Mutations in a nanobody designed against a cellobiose porter IIA component

The nanobody covered a largely helical surface of its target, the PTS family cellobiose porter component IIA from the Terrabacteria group. This surface ran from the N-terminus along the first helix, where a hydrophobic patch gave way to small alanine, glycine and serine residues, and extended to polar and charged side chains on neighbouring helices.

Target sequence: MEGIESVAFQIIASVGSARSYYIEAIQAAKQGQIKRAKEMVAEGEKEFIQGHHAHAGLIQKEAANESVHLNLILMHAEDQLMSAEGFKIVAEEFIDAYERFEKLESRLS

Starting nanobody sequence: QLQLVESGGGLVQAGGSMRLSCAASRNDGISFVGWHRQAPGKQRELVAKIDDGGTDYADSVKGRFTISRDNTKNTVYLQMNSLKVEDTAVYYCAAYLLELSQAYWGQGTQVTVSS

Folding the sequences together gives this model.
Amino acid sequence: MEGIESVAFQIIASVGSARSYYIEAIQAAKQGQIKRAKEMVAEGEKEFIQGHHAHAGLIQKEAANESVHLNLILMHAEDQLMSAEGFKIVAEEFIDAYERFEKLESRLS
Amino acid sequence: QLQLVESGGGLVQAGGSMRLSCAASRNDGISFVGWHRQAPGKQRELVAKIDDGGTDYADSVKGRFTISRDNTKNTVYLQMNSLKVEDTAVYYCAAYLLELSQAYWGQGTQVTVSS
């Protein structure tokens, strides 16, 4: 297994896990579990940072004129990194929205 | 949601063998499973992966480690032979679900190789 291919799989596993945390955080918030949802976003951030760090290493190699061979798995790693970043923003907005709903619901009692 | 549970870790002397297991709560939609390890102060690294196209290994473990799966038990194994002190790490399995763009990790199992 080549070093670049291994990095691509590491990125995919890390940011795929971050994305899983963000999607599941939205579902937890929808069920009223706001604290758990925020904790899941935090866990997702830890995984995202690992994937981002590995990706930054590849960018540094290309900037130093080292050859970086592109293949489909590396391109998939790139699109997953962007997708996970987007889902973090979405999860944070939905958590805020559901938290506001809980506050409003508590005033109705 | 997919749950992964690693087992089989422990203490072993250098030159010895150990088999790790990764049991999945289901196997539908899993595109690949990888064994990763994290030694103290180091980044998590992929050491072996398995998918429908076969297996692959990091150079540091090639010829010593074998990844395999038993689909009837939803379990992936890592057979580790000729263990070295440098193999000491927490070992994690991860499953990637391509169609969902999601991945799940186990809690990890400690492997300690003593000289």

Residues were numbered sequentially along each chain, without an antibody numbering scheme. The nanobody's CDR3 loop lay along target residues Ile12 to Glu24 and reached His76 and Gln80. CDR1 and CDR2 covered target Phe9 and Met1, while the framework engaged Gln10, Glu47 and His53.

Every structure and every effect on binding described here came from computation rather than experiment. Each variant was made from, and compared with, the template, meaning the best design up to that point.

Variant 1. Y57F removed the hydroxyl from binder Tyr57 in CDR2, whose backbone formed a hydrogen bond with that of target Met1. The mutation was predicted to destabilize the complex and was not kept. No reliable binding pose was obtained, and a contact made only through the backbone did not explain the result.

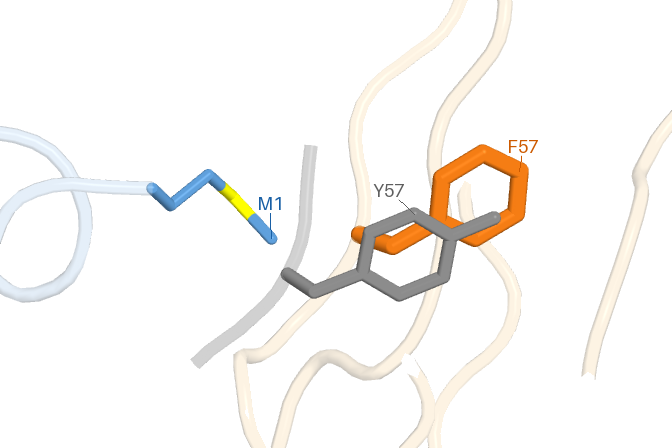
Y57F beside target Met1, with the old side chain in gray, the new one in orange and the target in blue. Dashes in these pictures mark polar contacts in a single prediction; only those that persist from model to model count as bonds in the text.

Variant 2. K49Y, Q102H and A103H introduced three aromatic rings. Binder Lys49 had rested on target Phe9, Gln102 on Ser20 and Ile23, and Ala103 on Ala13, Gly16 and Ser17. This variant was expected to be a weaker binder, so the template stood. Its pose was uncertain; crowding against the helix was plausible, but no single mutation could be blamed.

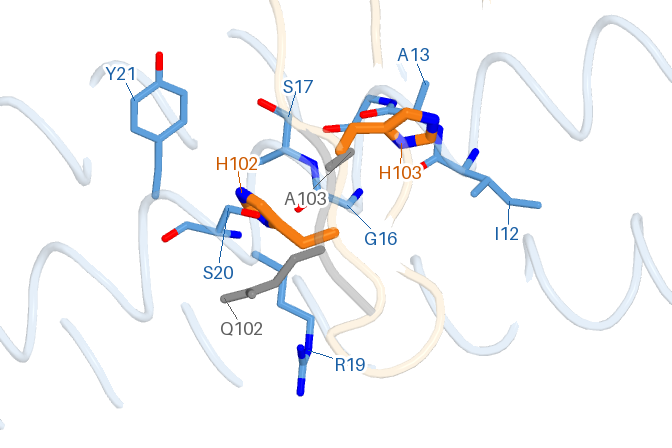
A103H and Q102H, laid onto the earlier design's pose, near target Ala13, Gly16, Ser17 and Ser20.

Variant 3. A103V enlarged binder Ala103, which sat close enough to the helix for its backbone to hydrogen-bond with target Gly16 and Ser20. Reduced affinity was expected, and alanine was retained. The new contacts could not be assigned, but a β-branched side chain may have been too wide for so close an approach.

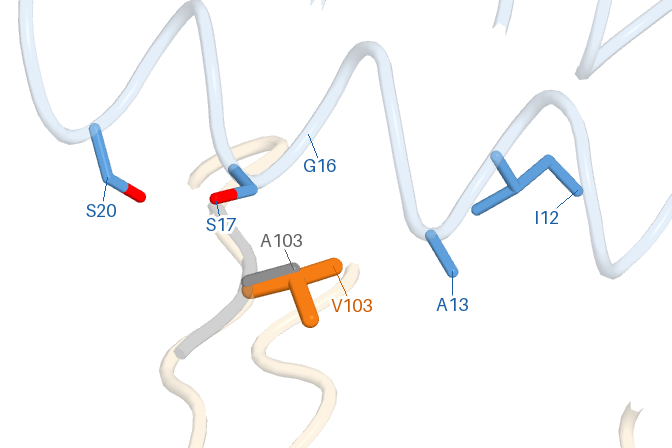
A103V with target Ile12, Ala13, Gly16, Ser17 and Ser20.

Variant 4. Y57D, Y96V and A103R were combined. Binder Tyr57 had bonded to the backbone of target Met1, Tyr96 had lain against Ile12 and hydrogen-bonded to His76, and Ala103 had faced Gly16. The set was predicted to destabilize the complex and was dropped. Without a dependable pose, loss of the Tyr96 ring and the bulk of arginine remained only possible causes.

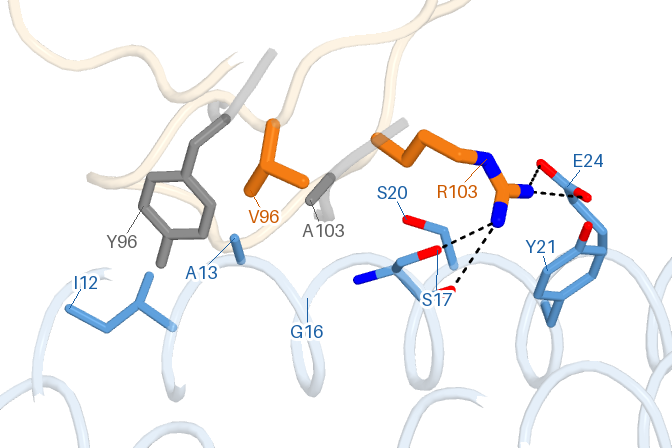
A103R and Y96V near target Ile12, Ala13, Gly16, Ser17 and Ser20.

Variant 5. Y104T shortened binder Tyr104, which covered target Ser20 and formed a hydrogen bond with Glu24. The mutation was expected to reduce affinity and was not adopted. The binding geometry was unresolved, although threonine probably lacked the reach to serve both target residues.

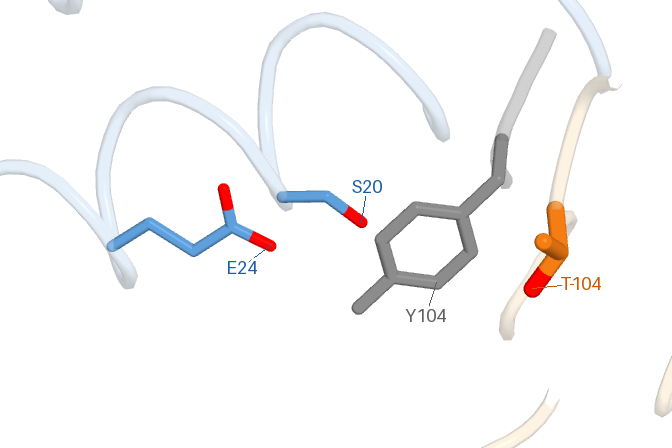
Y104T with target Ser20 and Glu24.

Variant 6. Q102S trimmed binder Gln102, a CDR3 residue lying across target Ser20 and Ile23. A weaker binder was expected, and glutamine stayed. The variant could not be placed reliably; serine may have offered too little surface to the hydrophobic side chain of Ile23.

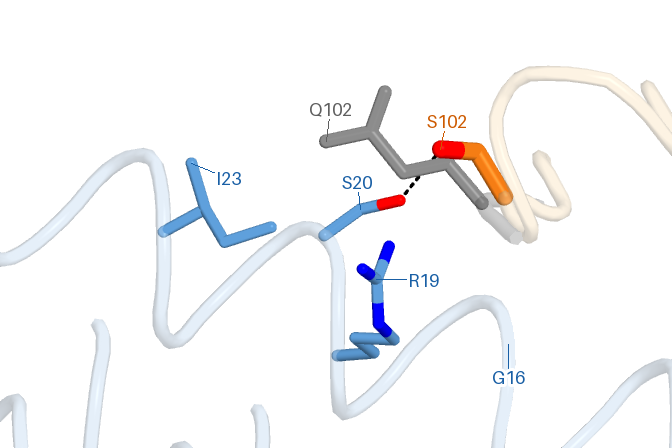
Q102S with target Gly16, Arg19, Ser20 and Ile23.

Variant 7. G53D accompanied Q102L and A103F. Binder Gly53 in CDR2 had made no persistent contact, whereas Gln102 and Ala103 had followed the target helix from Ala13 to Ile23. Together the mutations were predicted to destabilize the complex, and none was kept. No trustworthy pose emerged. Phenylalanine may have been too large where valine had already fared poorly, but its effect was not isolated.

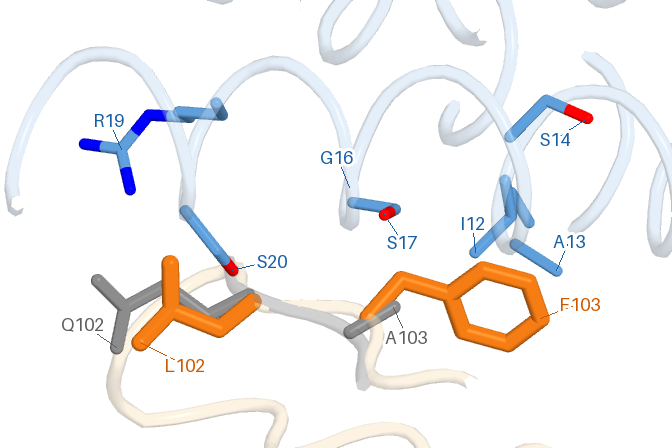
A103F and Q102L, laid onto the earlier design's pose, near target Ala13, Gly16, Arg19 and Ser20.

Variant 8. S101D placed a negative charge at binder Ser101, which leaned on target Arg19, bonded to it through the backbone and also hydrogen-bonded to Gln80. Affinity was expected to fall, leaving the template unchanged. The pose was too uncertain to show why the nearby arginine did not make an acidic residue favorable.

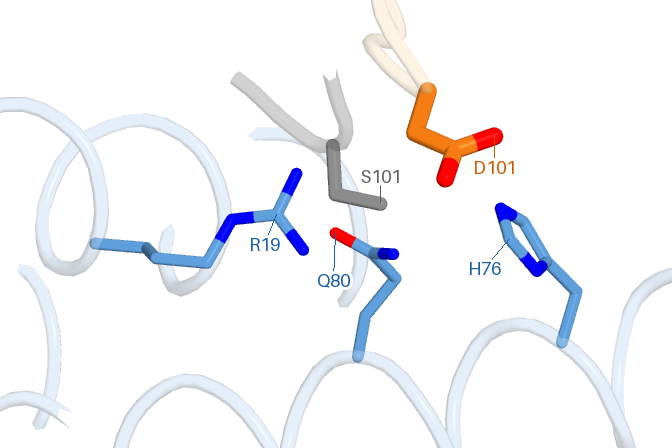
S101D with target Arg19, His76 and Gln80.

Variant 9. F32M exchanged the ring of binder Phe32 in CDR1, which rested against target Phe9, for a flexible hydrophobic chain. The variant was expected to be a weaker binder and was set aside. Its contacts were undetermined, but methionine may have been a poor substitute for packing between two rigid aromatic rings.

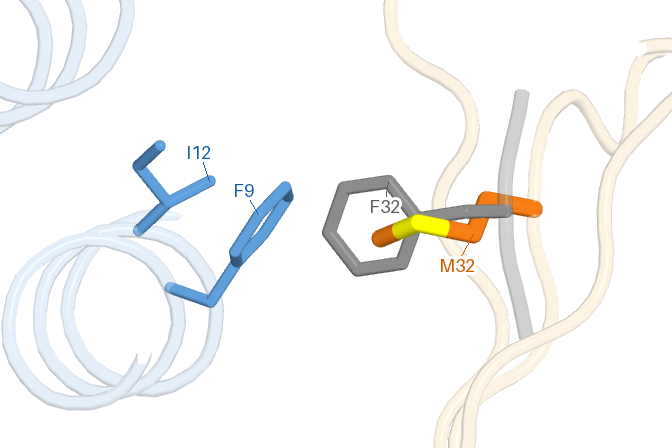
F32M with target Phe9 and Ile12.

Variant 10. Y96K, S101G and A103K all lay in CDR3. Binder Tyr96 had contacted target Ile12 and His76, Ser101 had met Arg19 and Gln80, and Ala103 had covered the helix around Gly16. The combination was predicted to destabilize the complex and was discarded. No pose was well defined. Long, charged lysines plausibly suited neither packing site, and the glycine could not be judged separately.

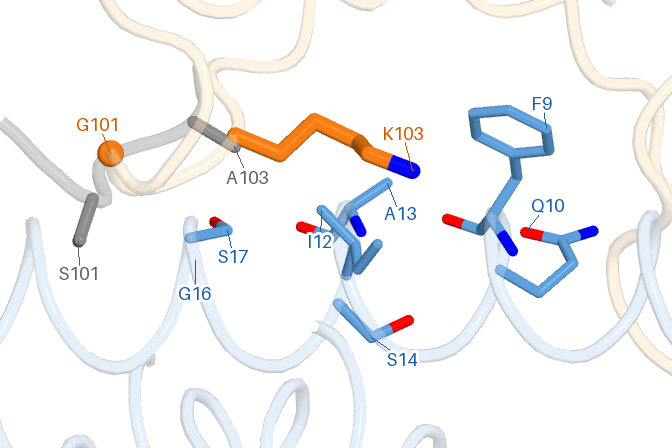
A103K and S101G, laid onto the earlier design's pose, with target Ile12, Ala13, Gly16 and Ser17.

Variant 11. L98Y, L100M and Y104T altered binder Leu98, which touched target His76, Leu100, whose backbone bonded to Arg19, and Tyr104, which met Ser20 and Glu24. They were expected to reduce affinity and were not carried forward. The arrangement of the complex was unclear. Y104T had been unfavorable alone, so the result said little about the other two mutations.

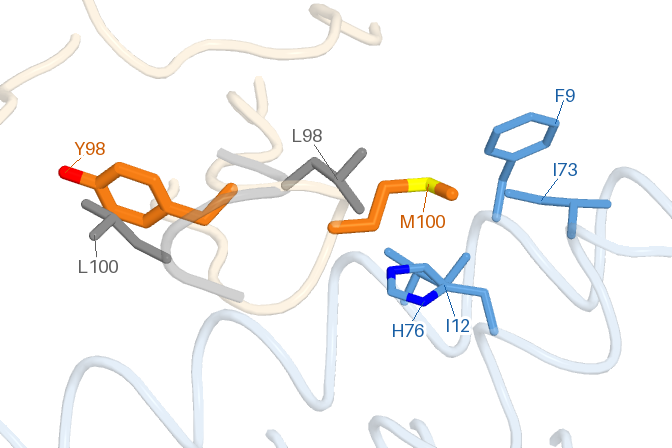
L100M and L98Y, laid onto the earlier design's pose, near target Phe9, Ile12, Ile73 and His76.

Variant 12. A58V enlarged binder Ala58, a CDR2 residue that only grazed target Met1. The mutation was predicted to stabilize the complex, and this variant became the template. Valine made marginal contact with target Met1 and Ser6. Elsewhere, binder His36 came to rest on target Gln10, and binder Trp105 gained a hydrogen bond to target Glu47. The benefit may therefore have come from better seating of the framework more than from the valine's own contacts.

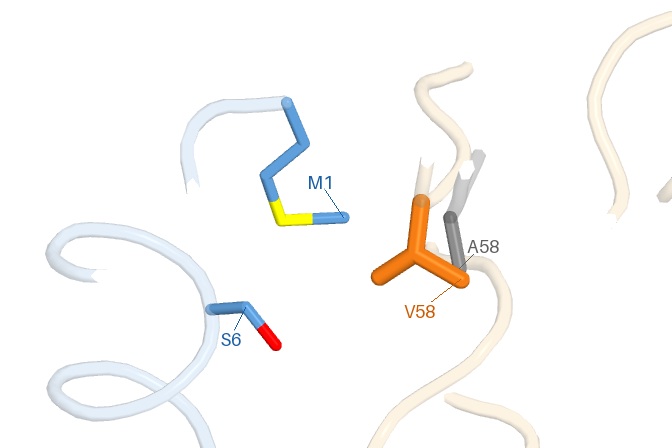
A58V with target Met1 and Ser6.

Variant 13. A103S added a hydroxyl to binder Ala103, which nestled against target Ala13, Gly16 and Ser17. Enhanced affinity was expected, and the mutation joined A58V in the template. Serine preserved that packing and the backbone hydrogen bonds to Gly16 and Ser20, and it added a hydrogen bond to the backbone of target Ile12. It was apparently small enough to fit while supplying a polar group that alanine and valine lacked.

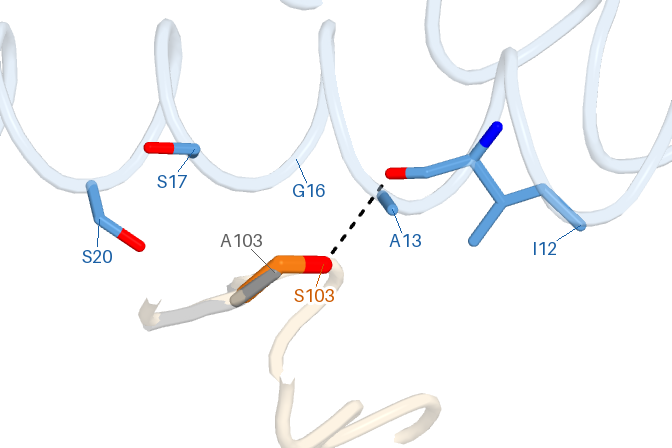
A103S with target Ile12, Ala13, Gly16, Ser17 and Ser20.

Variant 14. F32L, D56N and L98D spanned all three CDRs. Binder Phe32 had contacted target Phe9, Asp56 had bonded to the Met1 backbone near the like-charged Glu5, and Leu98 had touched His76. The variant was expected to be a much weaker binder and was rejected. Leu32 still met Phe9, and Asn56 held Met1 without the charge repulsion, but Asp98 made no lasting contact. CDR3 appeared to shift: binder Glu99 and Leu100 engaged target His76 and Ser103 bonded to Ser17, while Leu100 lost its bond to Arg19, Ser101 its packing on Arg19, and Gln102 its packing on Ser20. This rearrangement may have been costly, but it could not be traced to one mutation.

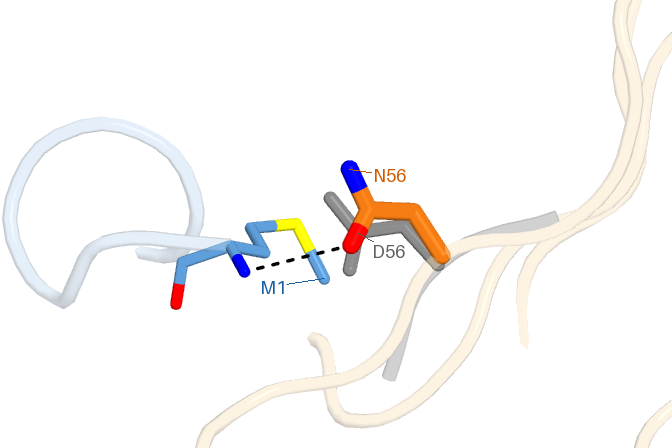
D56N with target Met1.

Variant 15. V58A restored alanine at binder Val58, which in this template lightly brushed target Ser6. The reversal was predicted to destabilize the complex, so valine remained. Alanine only skimmed target Met1, and the distant binder Gln102 lost contact with target Ile23. The result agreed with variant 12, although such faint local contacts did not explain the preference for valine.

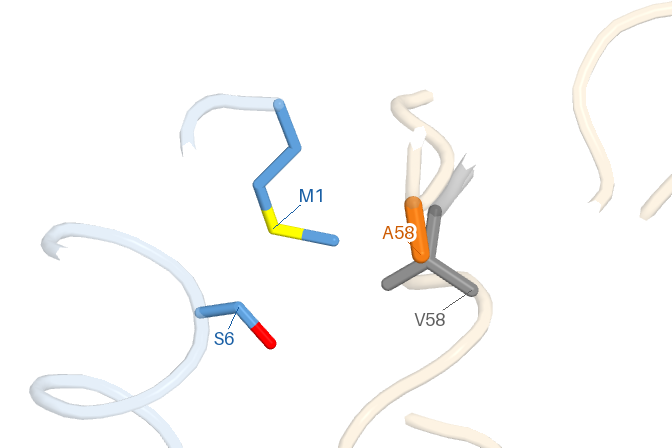
V58A with target Met1 and Ser6.

Variant 16. L98D, S101G and Q102L changed binder residues that had rested, respectively, on target His76, on Arg19, and on Ser20 and Ile23. Affinity was expected to be essentially unchanged, and the template was kept. Asp98 scarcely reached His76, Gly101 retained the backbone bond to Arg19, and Leu102 lay against Arg19 and Ser20. Binder Arg44 gained a backbone hydrogen bond to target Gln10, while binder Tyr104 lost its bond to target Glu24. Gains and losses may have cancelled, and L98D evidently did not always bring the large penalty seen in variant 14.

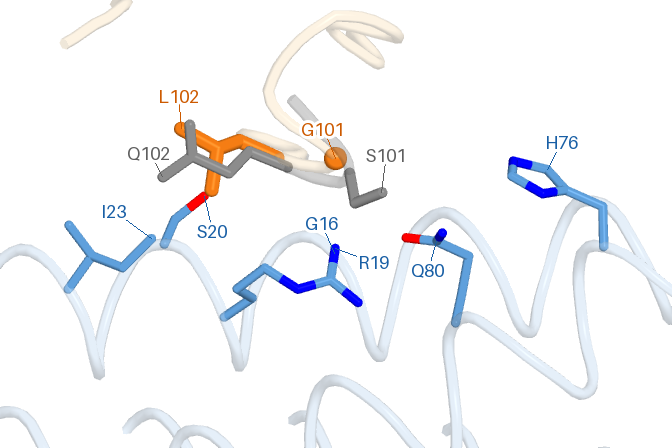
Q102L and S101G near target Arg19, Ser20, Ile23, His76 and Gln80.

Variant 17. Y57F, A94L and S101G were introduced together. Binder Tyr57 had bonded to the backbone of target Met1, Ala94 at the base of CDR3 had hardly reached Ala13, and Ser101 had leaned on Arg19. The mutations were predicted to stabilize the complex greatly, and all three entered the template. Leu94 now sat against Ala13, while Phe57 and Gly101 preserved the backbone bonds at their positions. Binder Phe32 also reached target Ile12, and binder Leu46 gained packing and a backbone hydrogen bond with target Gln10. Leucine plausibly filled a gap above the small Ala13, but it was never tested alone, so the gain belonged to the combination.

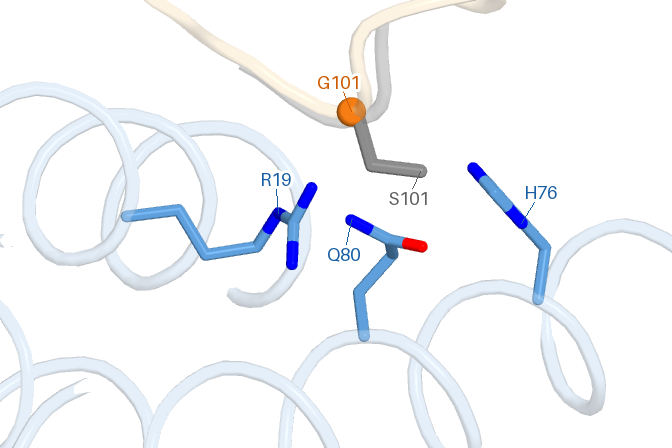
S101G with target Arg19, His76 and Gln80.

Variant 18. S103Y put a phenol ring at binder Ser103, which fitted against target Ala13, Gly16 and Ser17 and hydrogen-bonded to the backbones of Ile12 and Ala13. The mutation was expected to reduce affinity sharply, and serine was retained. The nanobody adopted a different pose, with Tyr103 lying on target Ile59 and Ala63 and bonding to Glu62. The original site most likely had no room for the ring.

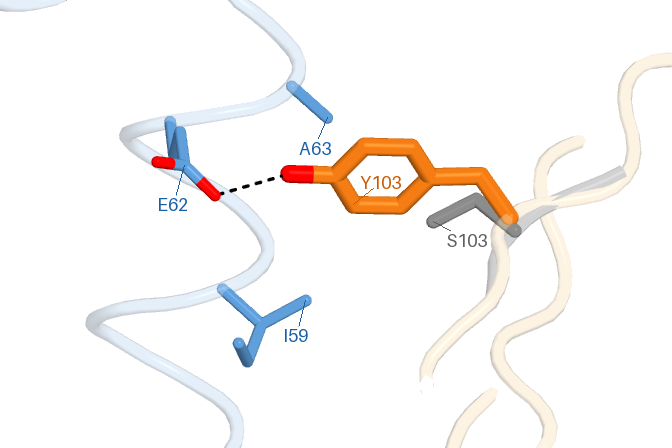
S103Y with target Ile59, Glu62 and Ala63, the old binder laid onto the new pose.

The best design overall was variant 17, which carried Y57F, A58V, A94L, S101G and A103S. It was expected to be a much stronger binder than the starting nanobody, and its interface was modelled with moderate confidence.

Final nanobody sequence: QLQLVESGGGLVQAGGSMRLSCAASRNDGISFVGWHRQAPGKQRELVAKIDDGGTDFVDSVKGRFTISRDNTKNTVYLQMNSLKVEDTAVYYCLAYLLELGQSYWGQGTQVTVSS

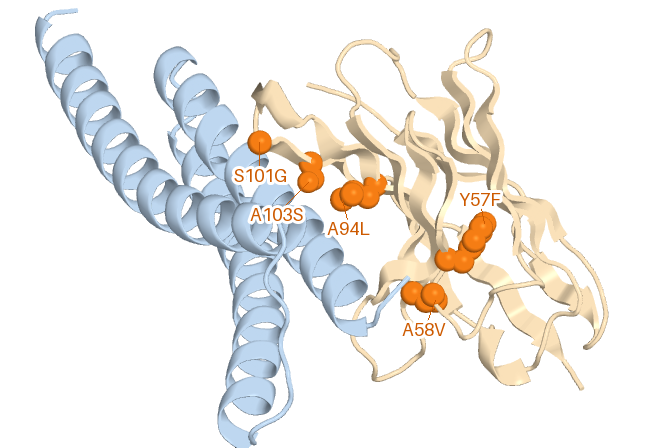
The whole final complex, with the target in pale blue, the binder in pale orange and the side chains that differ from the start as orange spheres.

Taken together, the predictions favored a binder whose CDR3 lay close against the small residues of the target's first helix. The clearest requirement was a small side chain at binder position 103, preferably serine, which could bond to the helix backbone. Valine and tyrosine were unfavorable there, as was every combination containing histidine, arginine, phenylalanine or lysine at that position.

Around this centre, the predictions favored binder Phe32 against target Phe9 and Ile12, Gln102 across Ser20 and Ile23, and Tyr104 reaching Glu24, with valine preferred to alanine at the peripheral position 58. Binder Leu94 over target Ala13 was favored together with Phe57 and Gly101, both of which held the target through their backbones. The best design also kept binder Tyr96 and Leu98 on target His76, and untested framework contacts from Arg44 and Trp105 to Glu47 and from Leu46 to Gln10. The changes to avoid were bulk at position 103, short polar replacements at 102 or 104, methionine in place of the ring at 32, and aspartate at 101, despite the neighbouring target arginine.